Researcher: The target is a DUF695 domain-containing protein from Hymenobacteraceae: MAQSSNLAHLKALLTEEDTWTMAEGESSGTPFFLRFRPHLQDFVNTQQYTKRLIILWNYTSEDDYLFPTPEDADVMADVEEKLIEKLEEEAQTVLAFVYTGQDRREWHWYTTDVAAAQEQLNEALHQFDQLPLELTVEEDADWDQYLSILESMEDAEDEEASEEEK

The starting binder is a nanobody, numbered sequentially along its chain: QVQLQESGGGLVQAGDSLRLSCTTSGSIYVNLAMGWFRQAPGEEREFGASISYSGGTNYADSVKGRFTISRDNAKNTVYLQMNSLKAEDTAVYYCAAGAIGTRSGVLEPFYWGQGTQVTVSS

Computed backbone of the complex, before any changes:
């Protein structure tokens, strides 16, 4: 009963109530972009999404900003769409943030079951030519990486508000 | 549908070398890490070595310096070169494919082979 209600709520966060925020920064003198869902606290609170699954695409940039070519970006968008469709079925796995910069894109997912996520990932990707995707996994039961992103954004907002008041 | 097939096991003398191979077949669309585990009679399966798709390696302390893992991605094959074999290396050696924990270096297997016996006599 409570689990069924909670599942419907979690699924709504990924659909009707879904929200994405974009931030940019700099690392070693070159820019990066970070896209993230700021509203995933209820997933954290379940304590069920203990593994962070990282899908890595190493691309070759053609400019000094080290971002993907338009062609790679188009394929990445198609791949992301299919991964979301498959991996987020029944809120088993959730895309929390996406890093882009310095010749790499990283999709960071939190999952309740890595083996199931790998099978769904393989099913989602069978329609594409072989892509330069690698997979790593981290234990991250407390969602430390995700929460550190939220803290960064909260600190930046506080600083911005303080400056505007002056 | 995904299968890992080991080969190269056998009976050797202490001090000898042996090379294990493992070939992956089936439909896998993301590039996986591969590795070797081993299990002596009456013991739990233990990590031996792993190699990421891009070539990064990790070894258990008990085999470091004596064993070398390598891979040929075009052939979907991983190799374990075992030198200076000791009686304590006697075990069933299992090939595995999966994902590497970036902090730990530990391979988390999704797929296992059937195992190949390595026996080292003195």
């Amino acid at each position: 009963m409570a689990q069924s209600s909670n599942l419907a709520h979690l699924k709504a966060l990924l659909t009707e109530e879904d929200t994405w925020t974009m931030a940019e920064g700099e690392s070693s003198g070159t820019p990066f972009f970070l896209r993230f869902r700021p509203h995933l606290q209820d997933f954290v609170n379940t304590q069920q999404y203990t593994k962070r699954l990282i899908i890595l695409w190493n691309y070759t940039s053609e400019d000094d900003y080290l971002f993907p070519t338009p062609e790679d970006a188009d394929v990445m968008a198609d791949v992301e769409e299919k991964l979301i469709e498959k991996l987020e079925e029944e809120a088993q796995t959730v895309l929390a943030f996406v890093y882009t910069g310095q010749d790499r894109r990283e999709w960071h997912w939190y999952t309740t079951d890595v083996a199931a996520a790998q099978e769904q990932l393989n099913e989602a990707l069978h329609q594409f030519d072989q892509l330069p995707l690698e997979l790593t996994v981290e234990e991250d039961a407390d969602w430390d990486q995700y929460l550190s992103i939220l803290e960064s954004m909260e600190d930046a907002e506080d600083e911005e508000a303080s400056e505007e008041e002056k | 549908q995904v299968q890992l097939q080991e080969s190269g096991g056998g009976l050797v003398q202490a001090g000898d070398s042996l090379r294990l191979s493992c070939t992956t077949s089936g439909s896998i669309y993301v590039n996986l890490a591969m590795g070797w585990f081993r299990q002596a009679p009456g013991e739990e399966r233990e990590f031996g070595a792993s190699i990421s798709y891009s070539g990064g390696t990790n070894y258990a302390d008990s085999v470091k310096g004596r064993f070398t893992i390598s891979r040929d991605n075009a052939k979907n094959t991983v190799y374990l070169q075992m030198n200076s074999l000791k009686a304590e290396d006697t075990a069933v050696y299992y090939c595995a494919a999966g994902a590497i924990g970036t902090r730990s270096g530990v391979l988390e297997p999704f797929y296992w082979g059937q195992g190949t016996q390595v026996t080292v006599s003195s």

Modeller: Every structure and effect described here comes from computational prediction rather than measurement.

Researcher: What does Val30His do in the nanobody's CDR1?

Modeller: It ranks higher and becomes the working design. Val30 lay against the target's Leu121, Leu133 and Glu134. Histidine keeps Leu121, trades the others for Gln118, Asn122 and Leu135, and hydrogen-bonds to Gln118. A ring that can both pack and bond probably suits this partly polar helix face, despite small contact losses at the binder's Asn31 and Ala99.

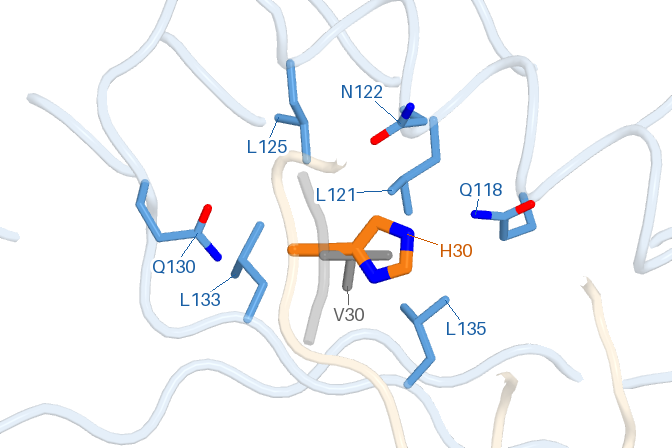
Val30His, with the old side chain gray, the new one orange, and target residues including Gln118, Leu121 and Asn122 blue. The close-ups each come from a single predicted structure, whose polar contacts are dashed; a bond that most other predictions lack is treated as absent in the text.

Researcher: And Asn31Leu, next door?

Modeller: That mutant scores far below the working design. Asn31 hydrogen-bonded to the target's Gln130 and paired backbones with Leu133. Leucine has no polar side-chain group to offer this loop, which may matter, but the prediction settles on no reliable binding position, so the cause is uncertain.

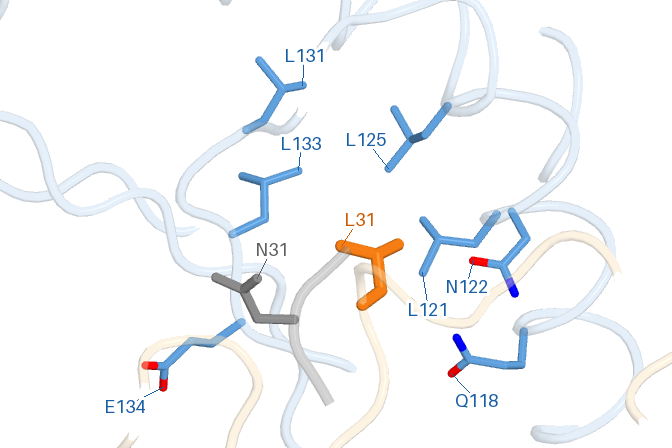
Asn31Leu beside the target's Leu131, Leu133 and Glu134.

Researcher: What about Tyr111Pro in CDR3?

Modeller: It comes out far behind. Tyr111 rested on the target's Gln118 and hydrogen-bonded to it, whereas proline makes no consistent contact. The nanobody shifts, and His30 also loses Gln118 while Tyr29 loses its bond to Asn122. Proline's constrained backbone may add to the cost of removing the aromatic ring.

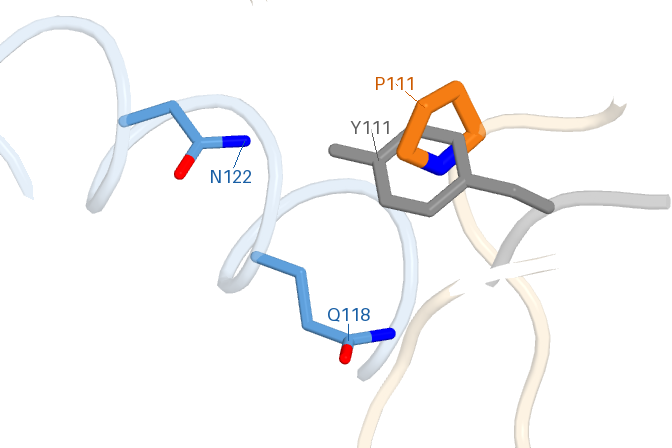
Tyr111Pro near the target's Gln118 and Asn122.

Researcher: How does Tyr29Met fare in CDR1?

Modeller: It ranks much lower. Like tyrosine, methionine touches the target's Asn122, Leu125 and His126 and keeps the backbone hydrogen bond to Asn122. However, the binder's Ser27 and His30 both lose hold of Asn122. I infer that the rigid ring helps seat the surrounding loop.

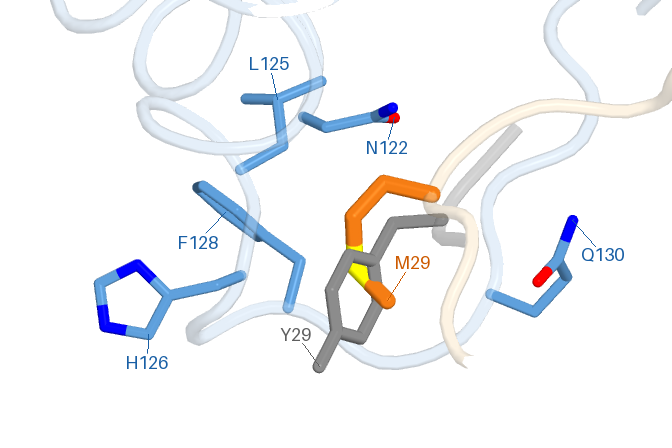
Tyr29Met with the target's Asn122, Leu125 and His126.

Researcher: Suppose we take Tyr111His.

Modeller: The prediction puts it behind the working design. Histidine preserves the hydrogen bond to the target's Gln118 but not tyrosine's packing against it. That suggests the larger ring contributes something the bond alone cannot.

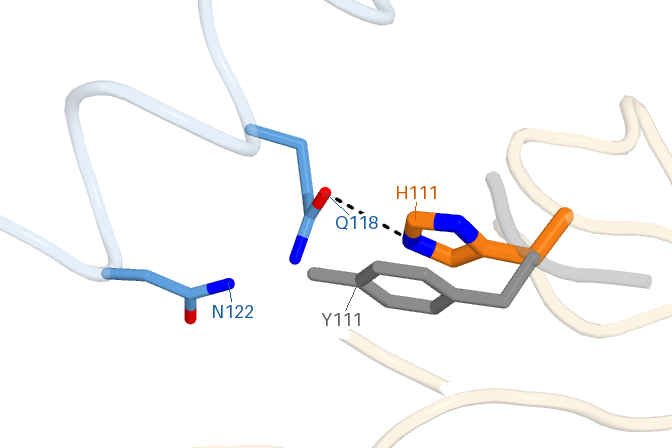
Tyr111His alongside the target's Gln118 and Asn122.

Researcher: What happens with Asn31Arg?

Modeller: This one scores above the working design and replaces it. Arginine gives up asparagine's hydrogen bond to the target's Gln130, retains the backbone pairing with Leu133, and spreads along Pro132, Leu133 and Glu134. Its long stem probably supplies packing while its tip stays compatible with water. Positive charge may also suit this acidic target, though no salt bridge appears.

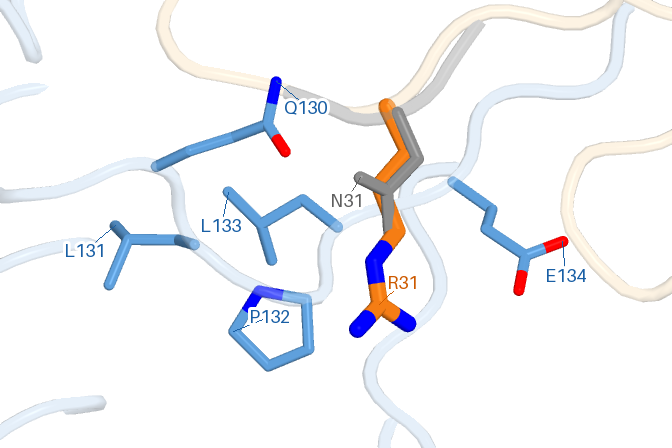
Asn31Arg with the target's Gln130, Pro132, Leu133 and Glu134.

Researcher: And Ala99Tyr in CDR3?

Modeller: It falls far below the working design. Ala99 sits against Leu135 and Thr136 on a target strand. With tyrosine there is no dependable model of the complex. A plausible reading is that the ring is too bulky where the loop approaches that strand.

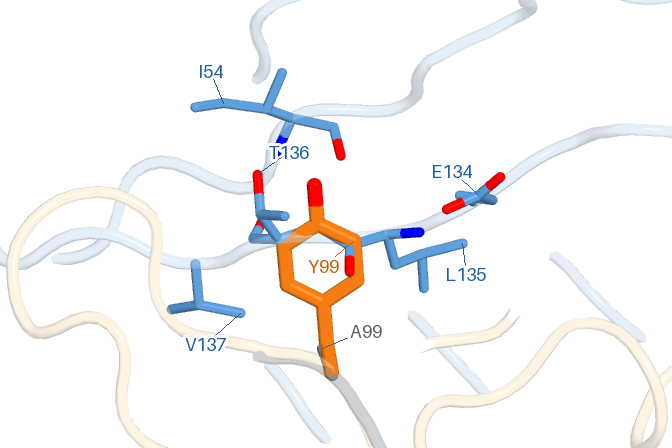
Ala99Tyr laid onto the earlier design's pose, near the target's Leu135, Thr136 and Val137.

Researcher: Does Tyr53Phe in CDR2 change anything?

Modeller: It ranks about level, so Tyr53 stays. Either ring lies against the target's Glu134, which suggests the hydroxyl contributes little.

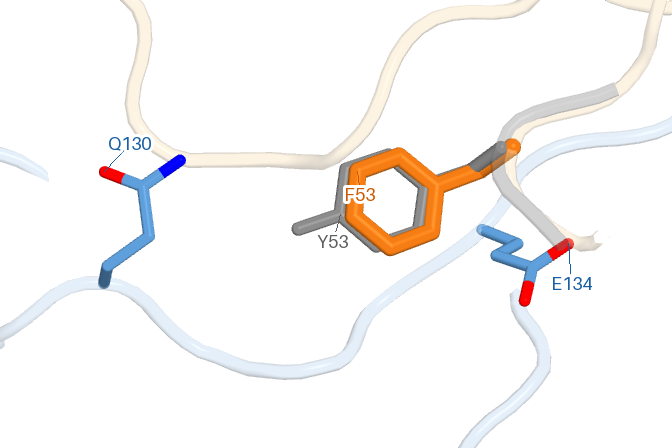
Tyr53Phe near the target's Gln130 and Glu134.

Researcher: Where does His30Thr land?

Modeller: Below the working design. Threonine still touches the target's Leu121 and Leu135 but loses Asn122 and Gln118, including the hydrogen bond. Like the original valine, it is probably too short to span them. The binder's Ala99 gains contact with Val137 and Tyr111 bonds to Glu119, apparently without making up the difference.

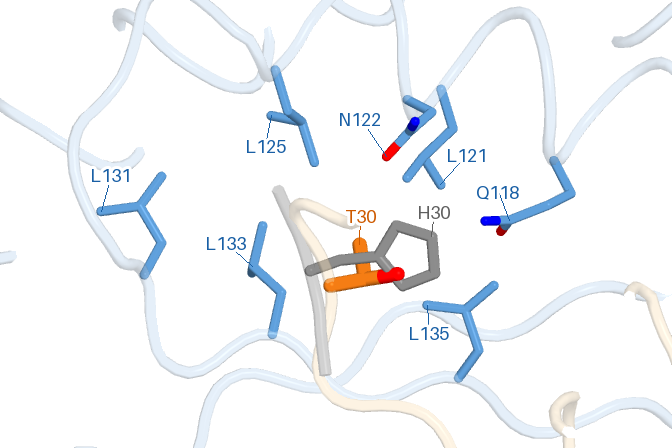
His30Thr among the target's Gln118, Leu121, Asn122 and Leu135.

Researcher: What about Gly101Asn in CDR3?

Modeller: It comes out ahead and is carried forward. Glycine only grazed the target's Val137, while asparagine reaches Glu139 with a hydrogen bond. An amide is a good partner for a carboxylate, and that seems to outweigh the binder's Glu108 now lying near the similarly charged Glu139.

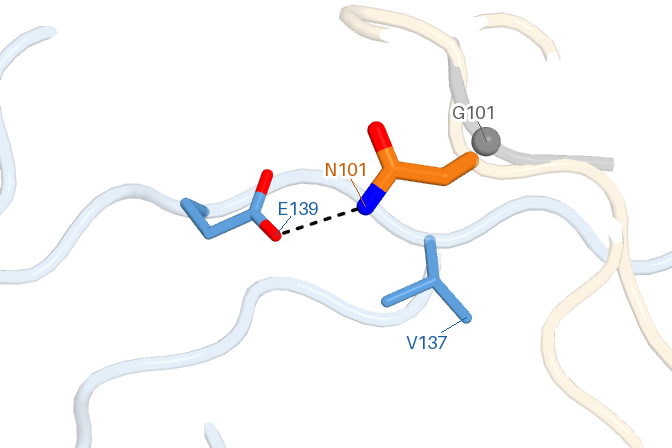
Gly101Asn with the target's Val137 and Glu139.

Researcher: How does Arg31Ser compare?

Modeller: It ranks lower. Serine keeps the backbone pairing with the target's Leu133, adds a hydrogen bond to that backbone, and still touches Glu134. The binder's Arg103 also bonds to the backbone of Glu139. But the packing along Pro132 and Leu133 is gone, so arginine's reach appears to be worth more.

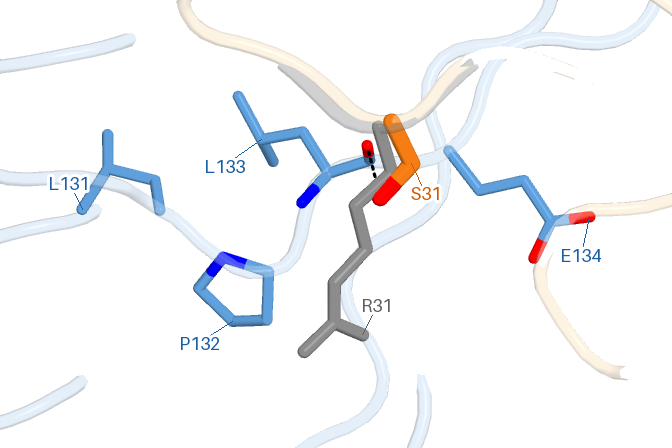
Arg31Ser beside the target's Pro132, Leu133 and Glu134.

Researcher: And Arg31Met?

Modeller: That scores far below the working design. Methionine leaves the target's Pro132 for a hydrophobic patch including Ile55, Leu121 and Leu125, and its backbone pairs with Leu135 instead of Leu133. The binder's Tyr53 and Ser54 gain hydrogen bonds, but Tyr29 loses Asn122 and Leu125. Burying this side chain seems to pull CDR1 out of register.

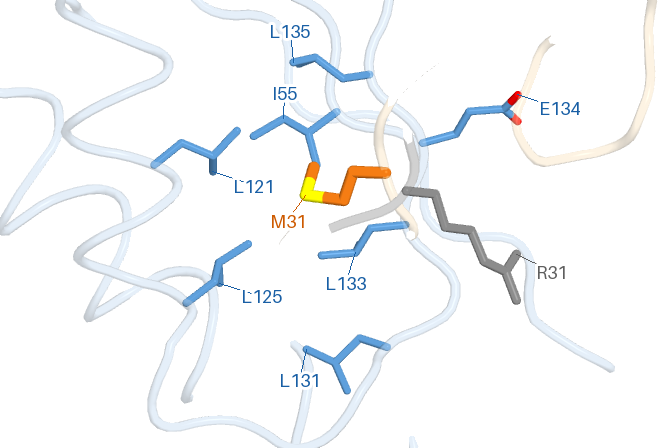
Arg31Met with the target's Ile55, Leu121, Leu125, Leu133 and Leu135.

Researcher: What does Phe110Tyr do in CDR3?

Modeller: It ranks far lower. Phenylalanine lay against the target's Val114, Gln118 and Leu135, while tyrosine moves to Ala115, Gln118 and Glu119, perhaps because its hydroxyl suits the hydrophobic spot poorly. The binder's Tyr29 gains a backbone bond to Leu131, and Ala99 and Glu108 gain them to Gln118. Meanwhile His30 loses Gln118, and Arg31 stops packing on Leu133.

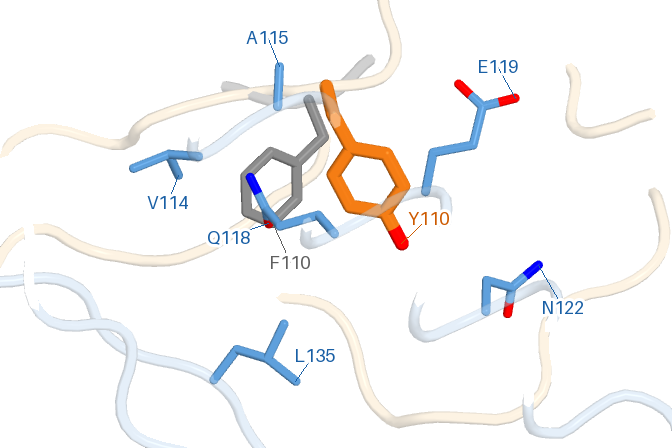
Phe110Tyr near the target's Val114, Ala115, Gln118, Glu119 and Leu135.

Researcher: And removing the side chain, with Phe110Gly?

Modeller: The result is roughly a tie, and the working design is unchanged. Glycine only brushes the target's Ala115, Gln118 and Glu119, so phenylalanine's packing looks dispensable. The gains and losses elsewhere match those with tyrosine, so they cannot explain the gap between these mutants. The shifted arrangement may simply accommodate a ring poorly.

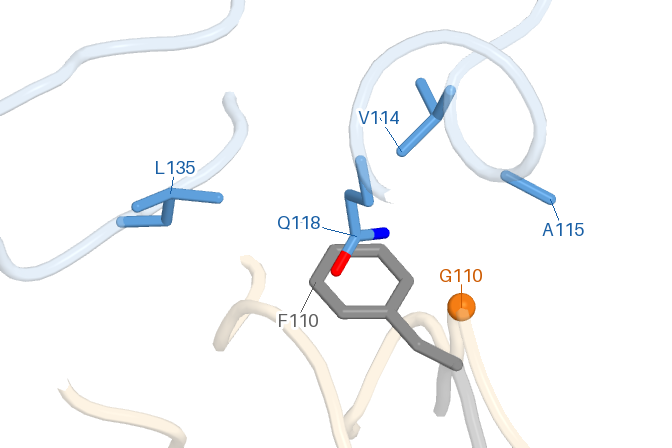
Phe110Gly with the target's Val114, Ala115, Gln118 and Leu135.

Researcher: How about Tyr29Leu?

Modeller: The mutant comes out far behind. Leucine still touches the target's Asn122 and His126 but loses Leu125, and its backbone bonds to Leu131 instead of Asn122. The binder's Tyr111 picks up Asn122, but Ser27 loses it and His30 loses Gln118. As with methionine, hydrophobicity alone seems unable to keep CDR1 seated.

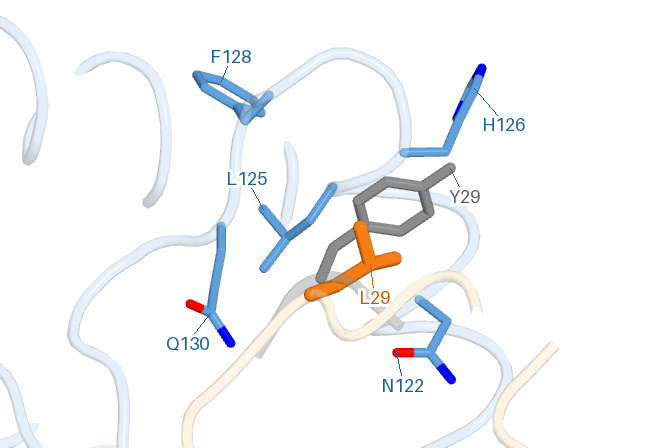
Tyr29Leu beside the target's Asn122, Leu125 and His126.

Researcher: What happens with Phe110Thr?

Modeller: It ranks higher, making it the working design. Threonine leaves the target's Val114 and Leu135, packs against Ala115, Gln118 and Glu119, and hydrogen-bonds to Gln118. It probably fits this helix surface by being compact while offering contacts that glycine cannot.

New bonds also join the binder's Gly98 to Gln118, His30 to Asn122, and Tyr29 to Leu131. In exchange, Tyr111 loses its bond to Gln118, His30 packs less on Gln118, and Arg31 packs less on Leu133.

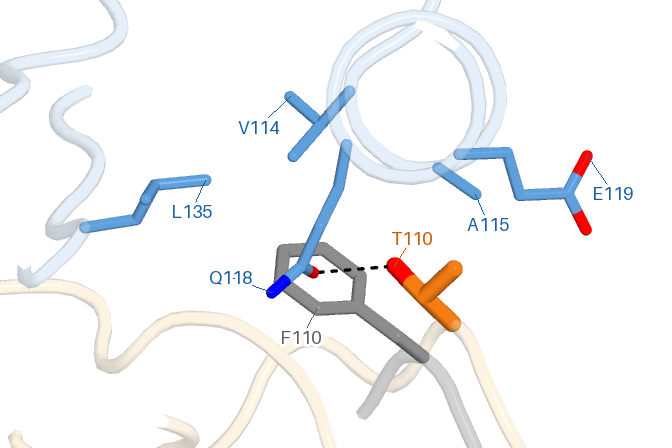
Phe110Thr with the target's Ala115, Gln118 and Glu119.

Researcher: And His30Trp?

Modeller: It scores far below the working design. Tryptophan covers the target's Gln118, Leu121, Asn122 and Leu135 and gains a backbone bond to Gln130, but lacks histidine's hydrogen bonds to Gln118 and Asn122. The binder's Gly98 also loses Gln118, and Tyr111 loses Glu119. The larger ring probably disrupts a polar network that extra packing cannot replace.

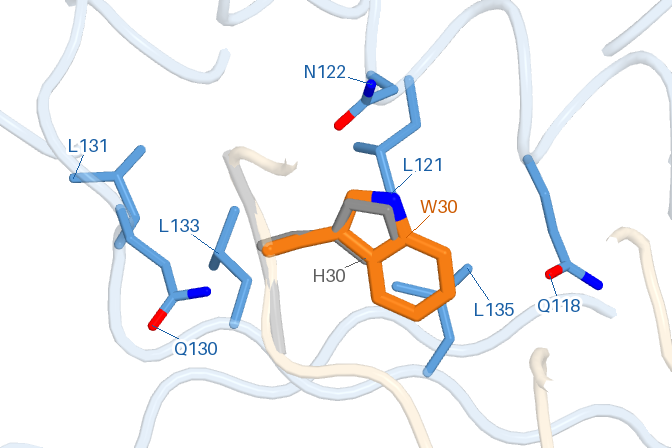
His30Trp among the target's Gln118, Leu121, Asn122 and Leu135.

Researcher: Which design ranks highest overall?

Modeller: The one carrying Val30His/Asn31Arg/Gly101Asn/Phe110Thr. It ranks far above the start, with a confidently predicted interface, although actual binding remains unknown.

Its sequence is: QVQLQESGGGLVQAGDSLRLSCTTSGSIYHRLAMGWFRQAPGEEREFGASISYSGGTNYADSVKGRFTISRDNAKNTVYLQMNSLKAEDTAVYYCAAGAINTRSGVLEPTYWGQGTQVTVSS

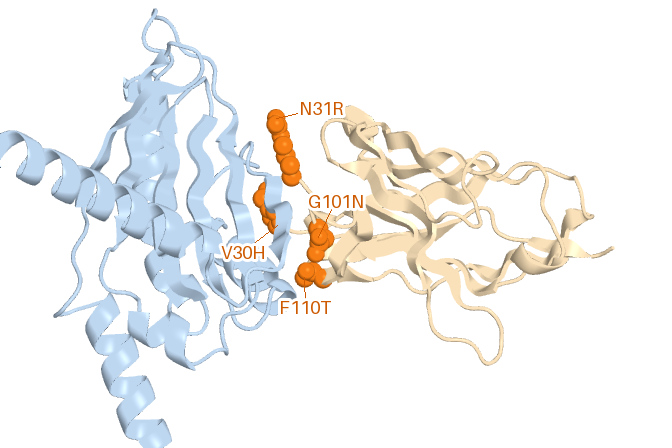
The final complex, with the target pale blue, the binder pale orange, and side chains that differ from the start as orange spheres.

Researcher: What does this target want from a binder?

Modeller: The predictions favor gripping both its helix around Gln118 and Asn122 and the neighboring stretch from Leu131 to Glu139.

Against the helix, they favor the binder's Tyr29 ring, a medium-sized hydrogen-bonding ring such as histidine at 30, and a compact polar residue such as threonine at 110. Tyrosine is preferred at 111, though its alternatives were compared only while Phe110 was present.

Along the extended stretch, they favor a long side chain with a polar tip at binder position 31, a small one at 99, and a hydrogen-bond donor at 101. Either tyrosine or phenylalanine serves at 53. The binder's Ile100 and Thr102 pair backbones with the target's Val137, and Glu108 forms a salt bridge with the target's Lys51, but those positions were not varied.

The predictions disfavor leucine or methionine at binder positions 29 and 31, short side chains or tryptophan at 30, tyrosine at 99 or 110, and proline at 111. Added packing is no advantage in these models when it displaces the surrounding hydrogen bonds.